The target is an XRE family transcriptional regulator from Candidatus Roizmanbacteria, possibly a single domain of the full protein.

Target sequence: MVGYKRLTDISGYIKLLFNVRENFFYEKLGNVILRLRENKKLTQEQLCFLCEINRSYLFKIERGLTNPSIKTLSKICKTLRIKICDLIKKI

Starting antibody Fv: VH: DVQLQESGPSLVKPSQTLSLTCSVTGDSITNDAWSWIRKFPGNRLEYMGYVFTKRNIFYNPSLKSRISITRDTSKNQYYLDLNSVTTEDTATYYCANSLGEYWGQGTLVTVSA VL: DIVLTQSPATLSVTPGNSVSLSCRASQSISDDLHWYQQKSHESPRLLIKFASELESGIPSRFSGSGSGTDFTLSINSVETEDFGMYFCQQVHKLPYTFGGGTKLEIK

A model of the two together, with the target as the first chain:
């Protein structure tokens, strides 16, 4: 859908705030989300229900196969009780 | 909304390179990983691989480095190159997004002398 | 590679009756299993994601169940447009693999 910003749309902003220059950004982001979810003992289905997001989308996010929207990341972070900036720092 | 269309030759000679293009409309190819899948005579489906970024690519080991999948974000297209083909590579080739939500119509490629 | 075994290879049914198609994985794949329909001269059509999630636009007479190694696609009250090939696919581990298919045909 048109109208949502993506992480690639704010790539320079992320680099400025956290000084991250890694070529595997999406894979590392996905791994962090997966580990946080598992630490809370949530399945993908449960996280998707709590966040009100599409399971296919979370599946792709965790495997680093998509450019996630800021809106989606915000929903995930709120549910996992972490700020987006702290999520990025863990990458 | 999202539509995929394969294009390329329908006949390729043994030892040549099979080259196909998938044109994607309705979304940017930067938003998903994009796959090639083929169906052999006899209804056997094989997942060939995907491309997302230059560093996030997968090729099925069964293709033994004969395969290359690349993309061009400015044209919103991605490509299959399969080198050194034999008659065993005769199949219908499909492009699809990573989880198979969208498929092209398929293109039959025959490898014959 | 994870092998998916579909049974039966062919299933003959009279329209109006219900059927179940089986897909068995050679190792646990959690619920990372998709079901596709493919009619003659058409591309595969996604029916079910993640073992049980009905894809948008697919009639509710289709349903999926199972987890781990044993999965079932059910069609309640088969209609004439449902005849064709059905494939399962695992998306648990690369390379993703497909089952050999079940042909659903008119009895």

Numbering is sequential along each chain, with no antibody scheme applied. The site spans a target helix bearing Arg55, Ser56, Phe59, Lys60 and Arg63, the following loop from Gly64 to Asn67, and a neighboring stretch from Asn23 to Glu27. At the start, the light chain and CDR-H3 face the helix, while CDR-H1 and CDR-H2 lie along the loop, with CDR-H2 also reaching the neighboring stretch.

Every structure here, and every gain, loss or tie, is computed rather than measured. Each round is compared with the parent sequence, meaning the best design so far.

## Round 1: light-chain 32

Were the binder to take on light-chain Asp32 to Glu, the predicted result would be an improvement in binding. In CDR-L1, Asp32 forms a salt bridge with target Arg55. Glu, one methylene longer, pairs with Arg63 instead and lies against Phe59, while heavy-chain Glu101 loses its hydrogen bond to target Ser56. Since light-chain Asp31 still engages Arg55, the gain plausibly comes from giving each arginine its own acid. Glu32 enters the parent sequence.

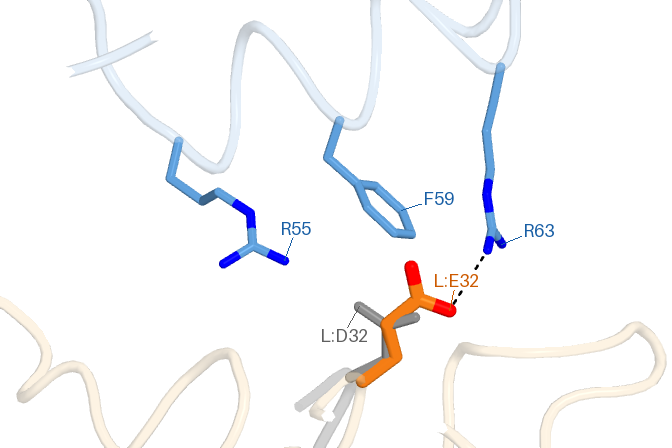
Light-chain Asp32 to Glu beside target Arg55, Phe59 and Arg63, with the old side chain gray, the new one orange and the target's residues blue. These views use one predicted model apiece and draw its polar contacts as dashes; the discussion ignores those that don't recur across predictions.

## Round 2: heavy-chain 56

Heavy-chain Asn56 to Asp is predicted to be a wash. The CDR-H2 amide hydrogen-bonds to the backbone of target Gly64, whereas Asp finds no lasting partner. Light-chain Tyr96 also loses its hydrogen bond to target Arg63. Neither bond seems to contribute much, and the parent sequence stays.

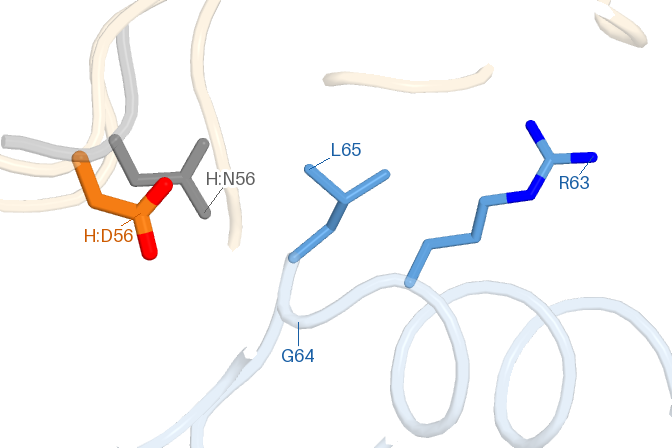
Heavy-chain Asn56 to Asp, with target Arg63, Gly64 and Leu65.

## Round 3: CDR-H3, CDR-L1 and CDR-L2

With heavy-chain Leu99 to Phe and light-chain Asp31 to Arg, Glu32 to Lys and Glu53 to Leu, our model estimates sharply diminished binding. The variant cannot be placed reliably on the target. In the parent, Asp31 and Glu32 pair with target Arg55 and Arg63, so reversing their charges probably turns attraction into repulsion. Phe99 might also crowd target Ser56, Phe59 and Lys60, but the effects cannot be separated. None is kept.

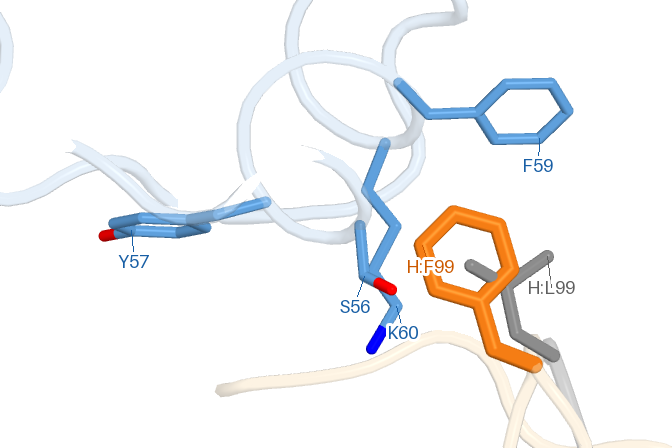
Heavy-chain Leu99 to Phe, laid onto the parent's pose, with target Ser56, Tyr57, Phe59 and Lys60.

## Round 4: heavy-chain 52, light-chain 91

Were the binder to adopt heavy-chain Phe52 to Leu and light-chain Val91 to Asp, a large loss of binding would be expected. No dependable complex emerges. In the parent, Phe52 covers target Tyr26 and Gly64 through Thr66, and Val91 rests against target Phe59. Burying a carboxylate beside that ring could be costly, though the pair does not isolate it. Both are dropped.

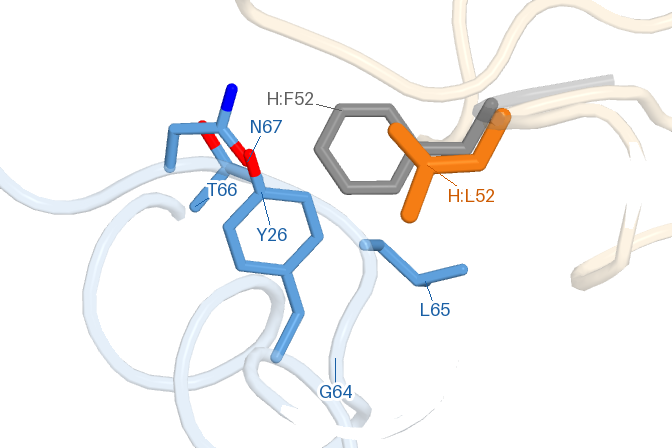
Heavy-chain Phe52 to Leu, with target Tyr26, Gly64, Leu65, Thr66 and Asn67.

## Round 5: heavy-chain 30 and 55

Heavy-chain Thr30 to Ser with Arg55 to Leu is likely a wash in predicted binding. Ser30 only grazes target Asn67, as Thr does. Leu55 keeps the arginine's contact with target Asn23 and adds Phe24, suggesting that the positive charge does little here. The parent sequence is unchanged.

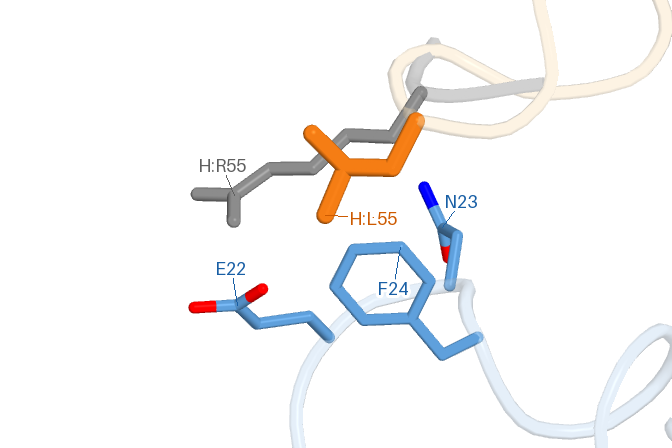
Heavy-chain Arg55 to Leu, with target Glu22, Asn23 and Phe24.

## Round 6: the heavy-chain loops

For heavy-chain Asp27 to Ser, Tyr50 to Arg, Phe52 to Lys and Leu99 to Thr, our model estimates essentially unchanged binding. Position 27 stays clear of the target, while Arg50 and Thr99 keep their predecessors' contacts. Lys52 gives up target Tyr26 and Gly64 but hydrogen-bonds to Asn67. Heavy-chain Glu101 trades its Lys60 salt bridge for a bond to Ser56, and light-chain Glu32 leaves Phe59. Gains and losses may cancel, and nothing carries forward.

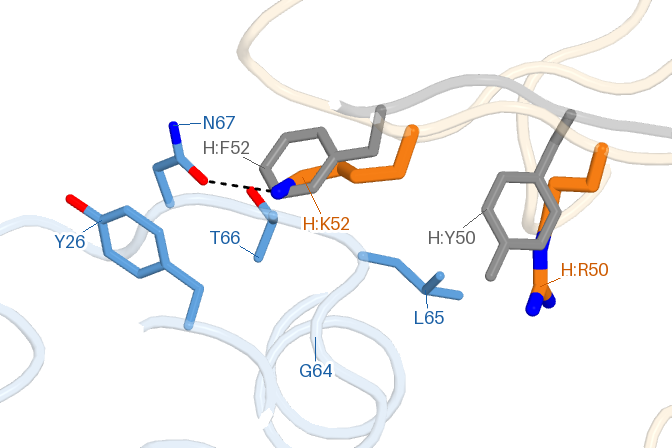
Heavy-chain Phe52 to Lys and Tyr50 to Arg, with target Tyr26 and Gly64 through Asn67.

## Round 7: CDR-H1, CDR-H2 and CDR-L3

Were the binder to take on heavy-chain Thr30 to Tyr, Phe52 to Leu and Arg55 to Gly, plus light-chain Val91 to Ile, predicted binding would improve. Tyr30 meets target Asn67 and bonds to it through its own backbone. Leu52 retains Tyr26, Leu65 and Thr66, and Ile91 retains Phe59 and a backbone bond to Arg63.

The main rearrangement is in CDR-H2. Gly55 forms a backbone-to-backbone hydrogen bond with target Phe24, and heavy-chain Asn56 leaves Gly64 to bond with the backbone of Phe25 and Tyr26. Glycine's flexibility may let the loop settle closer, although no mutation earns the credit alone. All four enter the parent sequence. The tolerance of Leu52 here points to Asp91 as the likelier problem in round 4.

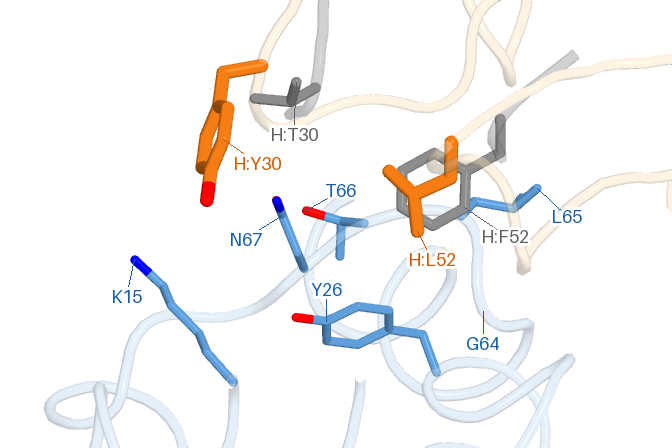
Heavy-chain Phe52 to Leu and Thr30 to Tyr, with target Lys15, Tyr26 and Gly64 through Asn67.

## Round 8: four loops across both chains

Heavy-chain Gly55 to Asn and Ser98 to Arg, with light-chain Glu32 to Thr and Tyr96 to Phe, is predicted to be a major setback. The binder's placement becomes uncertain. Thr32 cannot form the salt bridge to target Arg63, Asn55 may disturb the backbone bond to Phe24, and Arg98 puts a bulky charge where a small residue touches Leu65. Any of these could contribute, and the set is discarded.

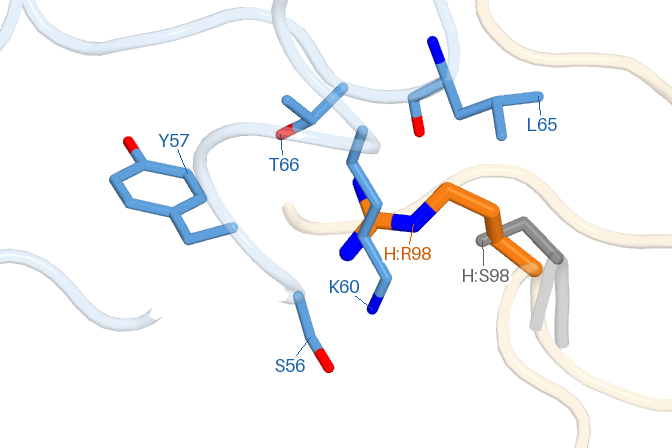
Heavy-chain Ser98 to Arg, laid onto the parent's pose, with target Ser56, Tyr57, Lys60, Leu65 and Thr66.

## Round 9: heavy-chain 55, light-chain 32

For heavy-chain Gly55 to Arg with light-chain Glu32 to Val, our model estimates greatly diminished binding. The binder shifts on the target. The restored arginine touches target Asn23 but lacks the Phe24 backbone bond, and heavy-chain Asn56 slips from Phe24 and Phe25 back to Gly64. Val32 keeps Phe59 but cannot pair with Arg63. Features of both earlier gains disappear together, so the blame cannot be divided. The parent sequence holds.

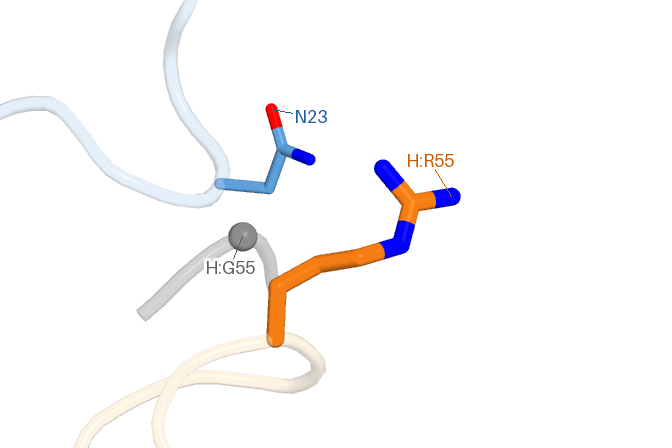
Heavy-chain Gly55 to Arg beside target Asn23.

## Round 10: light-chain 50

Were the binder to adopt light-chain Phe50 to Leu, the computed result would be a loss of binding. This CDR-L2 ring lies across target Arg55, Ser56 and Phe59, and Leu no longer reaches Ser56. A flat aromatic face probably covers the helix better and suits the neighboring arginine and phenyl ring. Phe50 stays.

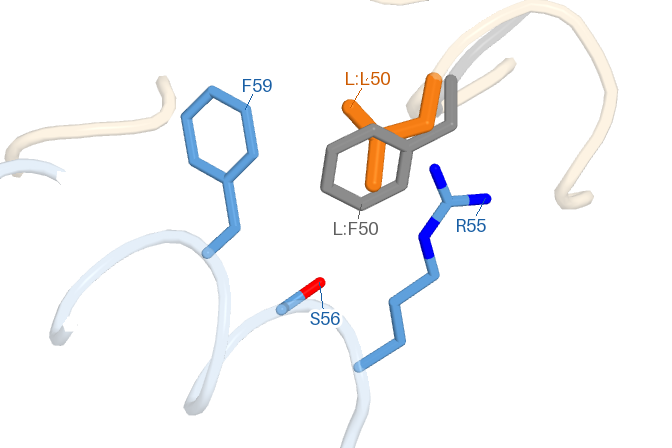
Light-chain Phe50 to Leu, with target Arg55, Ser56 and Phe59.

## Round 11: CDR-H2, CDR-H3, CDR-L1 and CDR-L2

Heavy-chain Thr53 to Val and Leu99 to Val, with light-chain Glu32 to Tyr and Phe50 to Tyr, is likely a setback for predicted binding. Tyr50 keeps the ring's contacts and adds a hydrogen bond to target Ser56, which Val99 no longer touches. Tyr32 meets Gln44 and Phe59 but forfeits the Arg63 salt bridge. Val53 drifts from Tyr26, and CDR-H2 loses its bonds to the backbone of Phe24 through Tyr26. The new contacts apparently fail to compensate, and none of the mutations is kept.

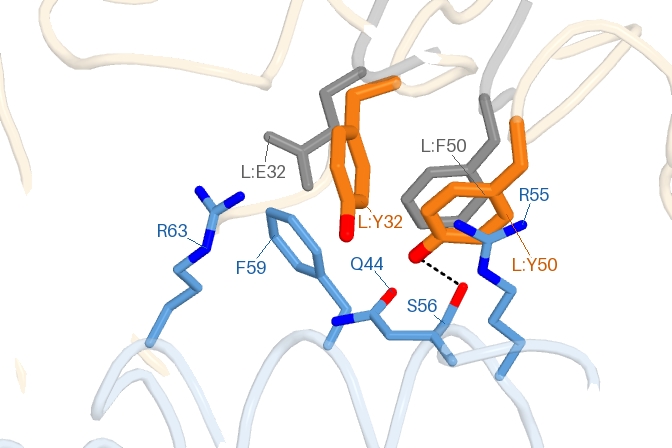
Light-chain Phe50 to Tyr and Glu32 to Tyr, with target Gln44, Arg55, Ser56, Phe59 and Arg63.

## Round 12: heavy-chain 30

Our model estimates that heavy-chain Tyr30 to Thr leaves binding about the same. The ring's contact with target Asn67 goes, but the backbone hydrogen bond survives. This reversion suggests that the tyrosine contributes little to the round 7 gain. The parent sequence keeps Tyr30.

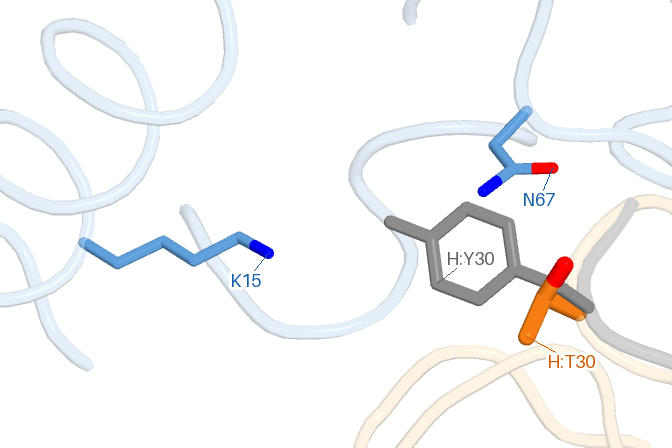
Heavy-chain Tyr30 to Thr, with target Lys15 and Asn67.

## Round 13: heavy-chain 31 and 56

Were the binder to take on heavy-chain Asn31 to Arg and Asn56 to Ile, a large loss of binding would be predicted. Arg31 still bonds to target Thr66 and Asn67 and also reaches Ser69. Ile56 touches Asn23 and Tyr26, but its hydrocarbon side chain cannot bond to the Phe25 and Tyr26 backbone. The heavy-chain Gly55 bond to Phe24 and the light-chain Lys49 bond to Ser56 also vanish. Ile56 is the stronger suspect, and both mutations are dropped.

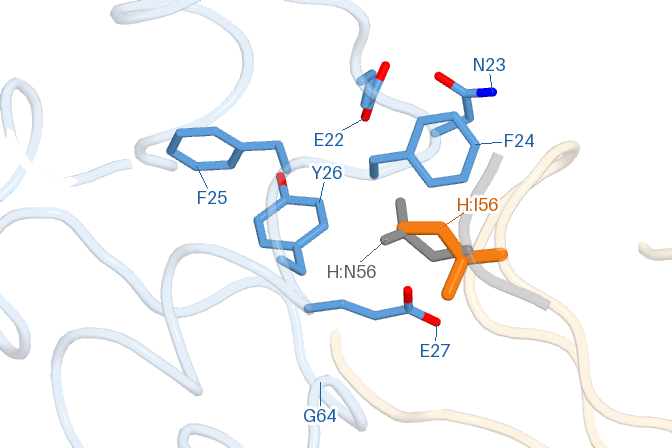
Heavy-chain Asn56 to Ile, with target Glu22 through Glu27 and Gly64.

## Round 14: light-chain 91

Light-chain Ile91 to Lys is predicted to be a major setback. The backbone bond to target Arg63 persists, but the contact with Phe59 is lost, as is the heavy-chain Asn31 bond to Asn67. Taken with Asp in round 4, this suggests that the position needs a nonpolar side chain against Phe59 and suits neither charge. Ile91 stays.

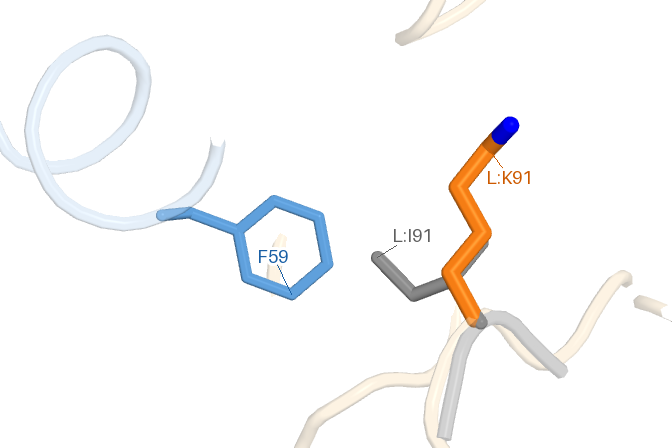
Light-chain Ile91 to Lys beside target Phe59.

## Round 15: CDR-H1, CDR-H2 and CDR-L2

With heavy-chain Asn31 to Lys, Asp32 to Tyr and Gly55 to Gln, plus light-chain Phe50 to Tyr, our model estimates much weaker binding. No trustworthy arrangement is found. Tyr32 removes an acid paired with target Lys60, Lys31 brings positive charge next door, and Gln55 may hinder the approach to Phe24. The cause remains unresolved, and the parent sequence stands.

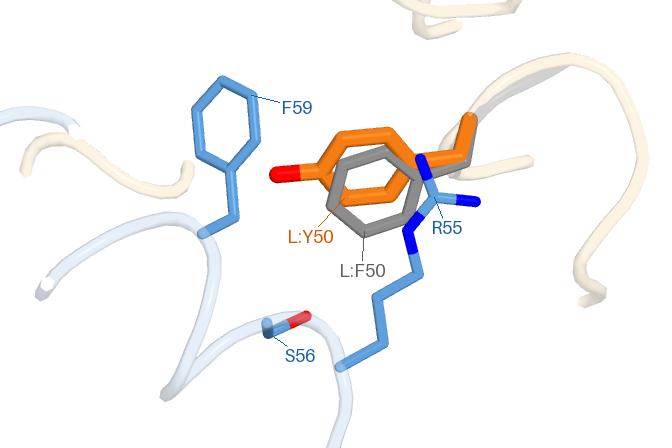
Light-chain Phe50 to Tyr, laid onto the parent's pose, with target Arg55, Ser56 and Phe59.

## Round 16: heavy-chain 56 and 97

Were the binder to adopt heavy-chain Asn56 to Asp and Asn97 to Leu, the expected result would be an improvement in binding. Asp56 keeps the bonds to the backbone of target Phe25 and Tyr26 and adds Glu27. A carboxylate suits backbone NH groups at the start of a helix, and in round 2 the loop had yet to move there, which may explain the different outcome.

Leu97, like Asn, only brushes target Lys60, but could act indirectly. On the heavy chain, Asn31 gains a backbone bond to Asn67 as Tyr30 loses one, Thr53 settles against Tyr26, and Leu99 replaces Ser98 against Leu65. Both mutations enter the parent sequence, with the credit unassigned.

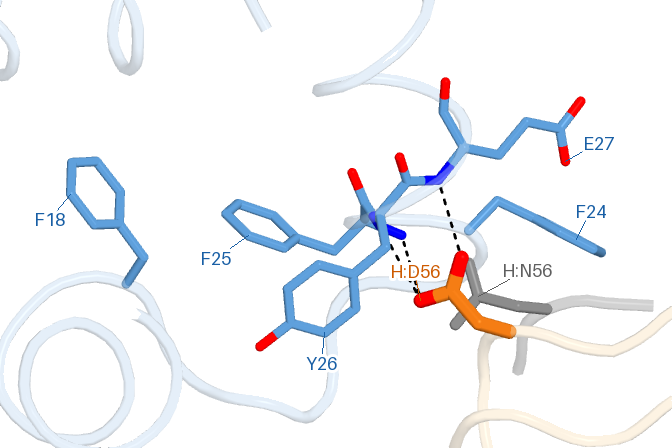
Heavy-chain Asn56 to Asp, with target Phe18 and Phe24 through Glu27.

## Round 17: heavy-chain 31, 55 and 56, light-chain 50

Heavy-chain Asn31 to Gly, Gly55 to Val and Asp56 to Thr, with light-chain Phe50 to Ser, is predicted to be a severe setback. The complex cannot be modelled with confidence. Branched residues at 55 and 56 probably disrupt the bonds to target Phe24 through Glu27, while Ser50 removes the ring covering the helix and Gly31 the side chain beside Asn67. None is retained.

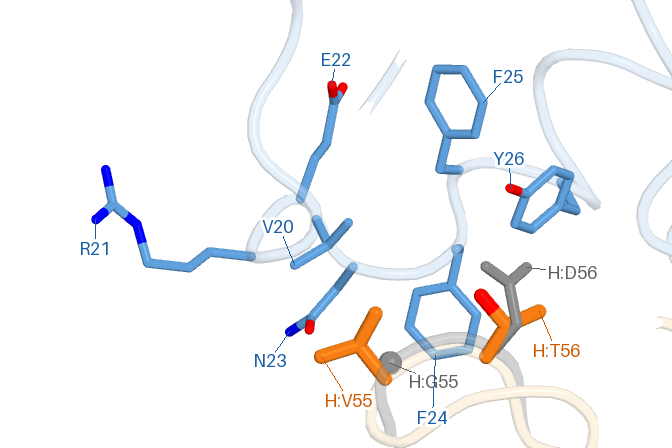
Heavy-chain Asp56 to Thr and Gly55 to Val, laid onto the parent's pose, with target Val20 through Tyr26.

## Round 18: heavy-chain 27 and 50

For heavy-chain Asp27 to Leu with Tyr50 to Trp, our model estimates sharply diminished binding. The variant has no reliable position on the target. Asp27 now forms a salt bridge with target Lys5, which Leu cannot do, and the broad indole may fit poorly against Leu65. Both positions tolerate other residues in round 6, so the contacts leave the size of this drop unexplained. The parent sequence stays.

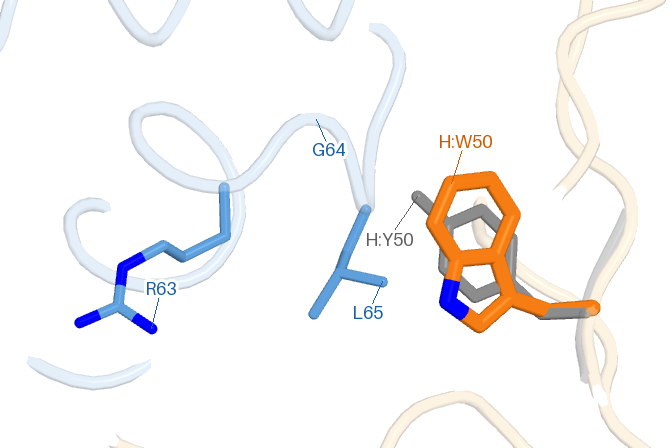
Heavy-chain Tyr50 to Trp, laid onto the parent's pose, with target Arg63, Gly64 and Leu65.

## The resulting design

The overall best is the round 16 design: VH: DVQLQESGPSLVKPSQTLSLTCSVTGDSIYNDAWSWIRKFPGNRLEYMGYVLTKGDIFYNPSLKSRISITRDTSKNQYYLDLNSVTTEDTATYYCALSLGEYWGQGTLVTVSA VL: DIVLTQSPATLSVTPGNSVSLSCRASQSISDELHWYQQKSHESPRLLIKFASELESGIPSRFSGSGSGTDFTLSINSVETEDFGMYFCQQIHKLPYTFGGGTKLEIK

It carries heavy-chain Tyr30, Leu52, Gly55, Asp56 and Leu97, and light-chain Glu32 and Ile91. Its interface is modelled with confidence, and its predicted binding is far better than the starting design's.

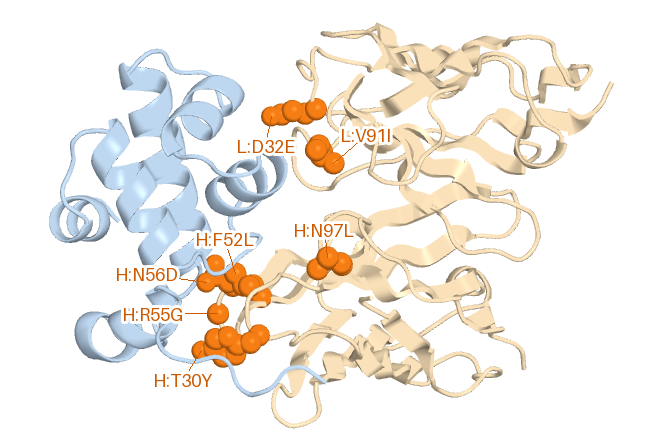
The whole final complex, with the target pale blue, the binder pale orange and the side chains that differ from the start as orange spheres.

## What the target wants

Along the basic helix, the predictions favor acidic partners: light-chain Asp31 for target Arg55, light-chain Glu32 for Arg63, and heavy-chain Glu101 for Lys60. Target Phe59 is best met by nonpolar side chains, especially an aromatic ring at light-chain 50 and Ile or Val at light-chain 91.

At target Phe24 through Glu27, they favor bonding to the backbone, with Gly at heavy-chain 55 and Asp, or else Asn, at 56. Heavy-chain Asn31 and Ala33 hold the Leu65 to Asn67 loop through their own backbones, while Tyr50, Leu52 and Leu99 cover Leu65. The side chain at heavy-chain 30 seems to matter little.

The predictions argue against charge at light-chain 91 and against trading the light-chain Phe50 ring for Leu. They also disfavor removing the light-chain Glu32 acid, giving heavy-chain 55 a side chain once its loop has settled, and making heavy-chain 56 nonpolar, though that evidence comes only from combined mutations.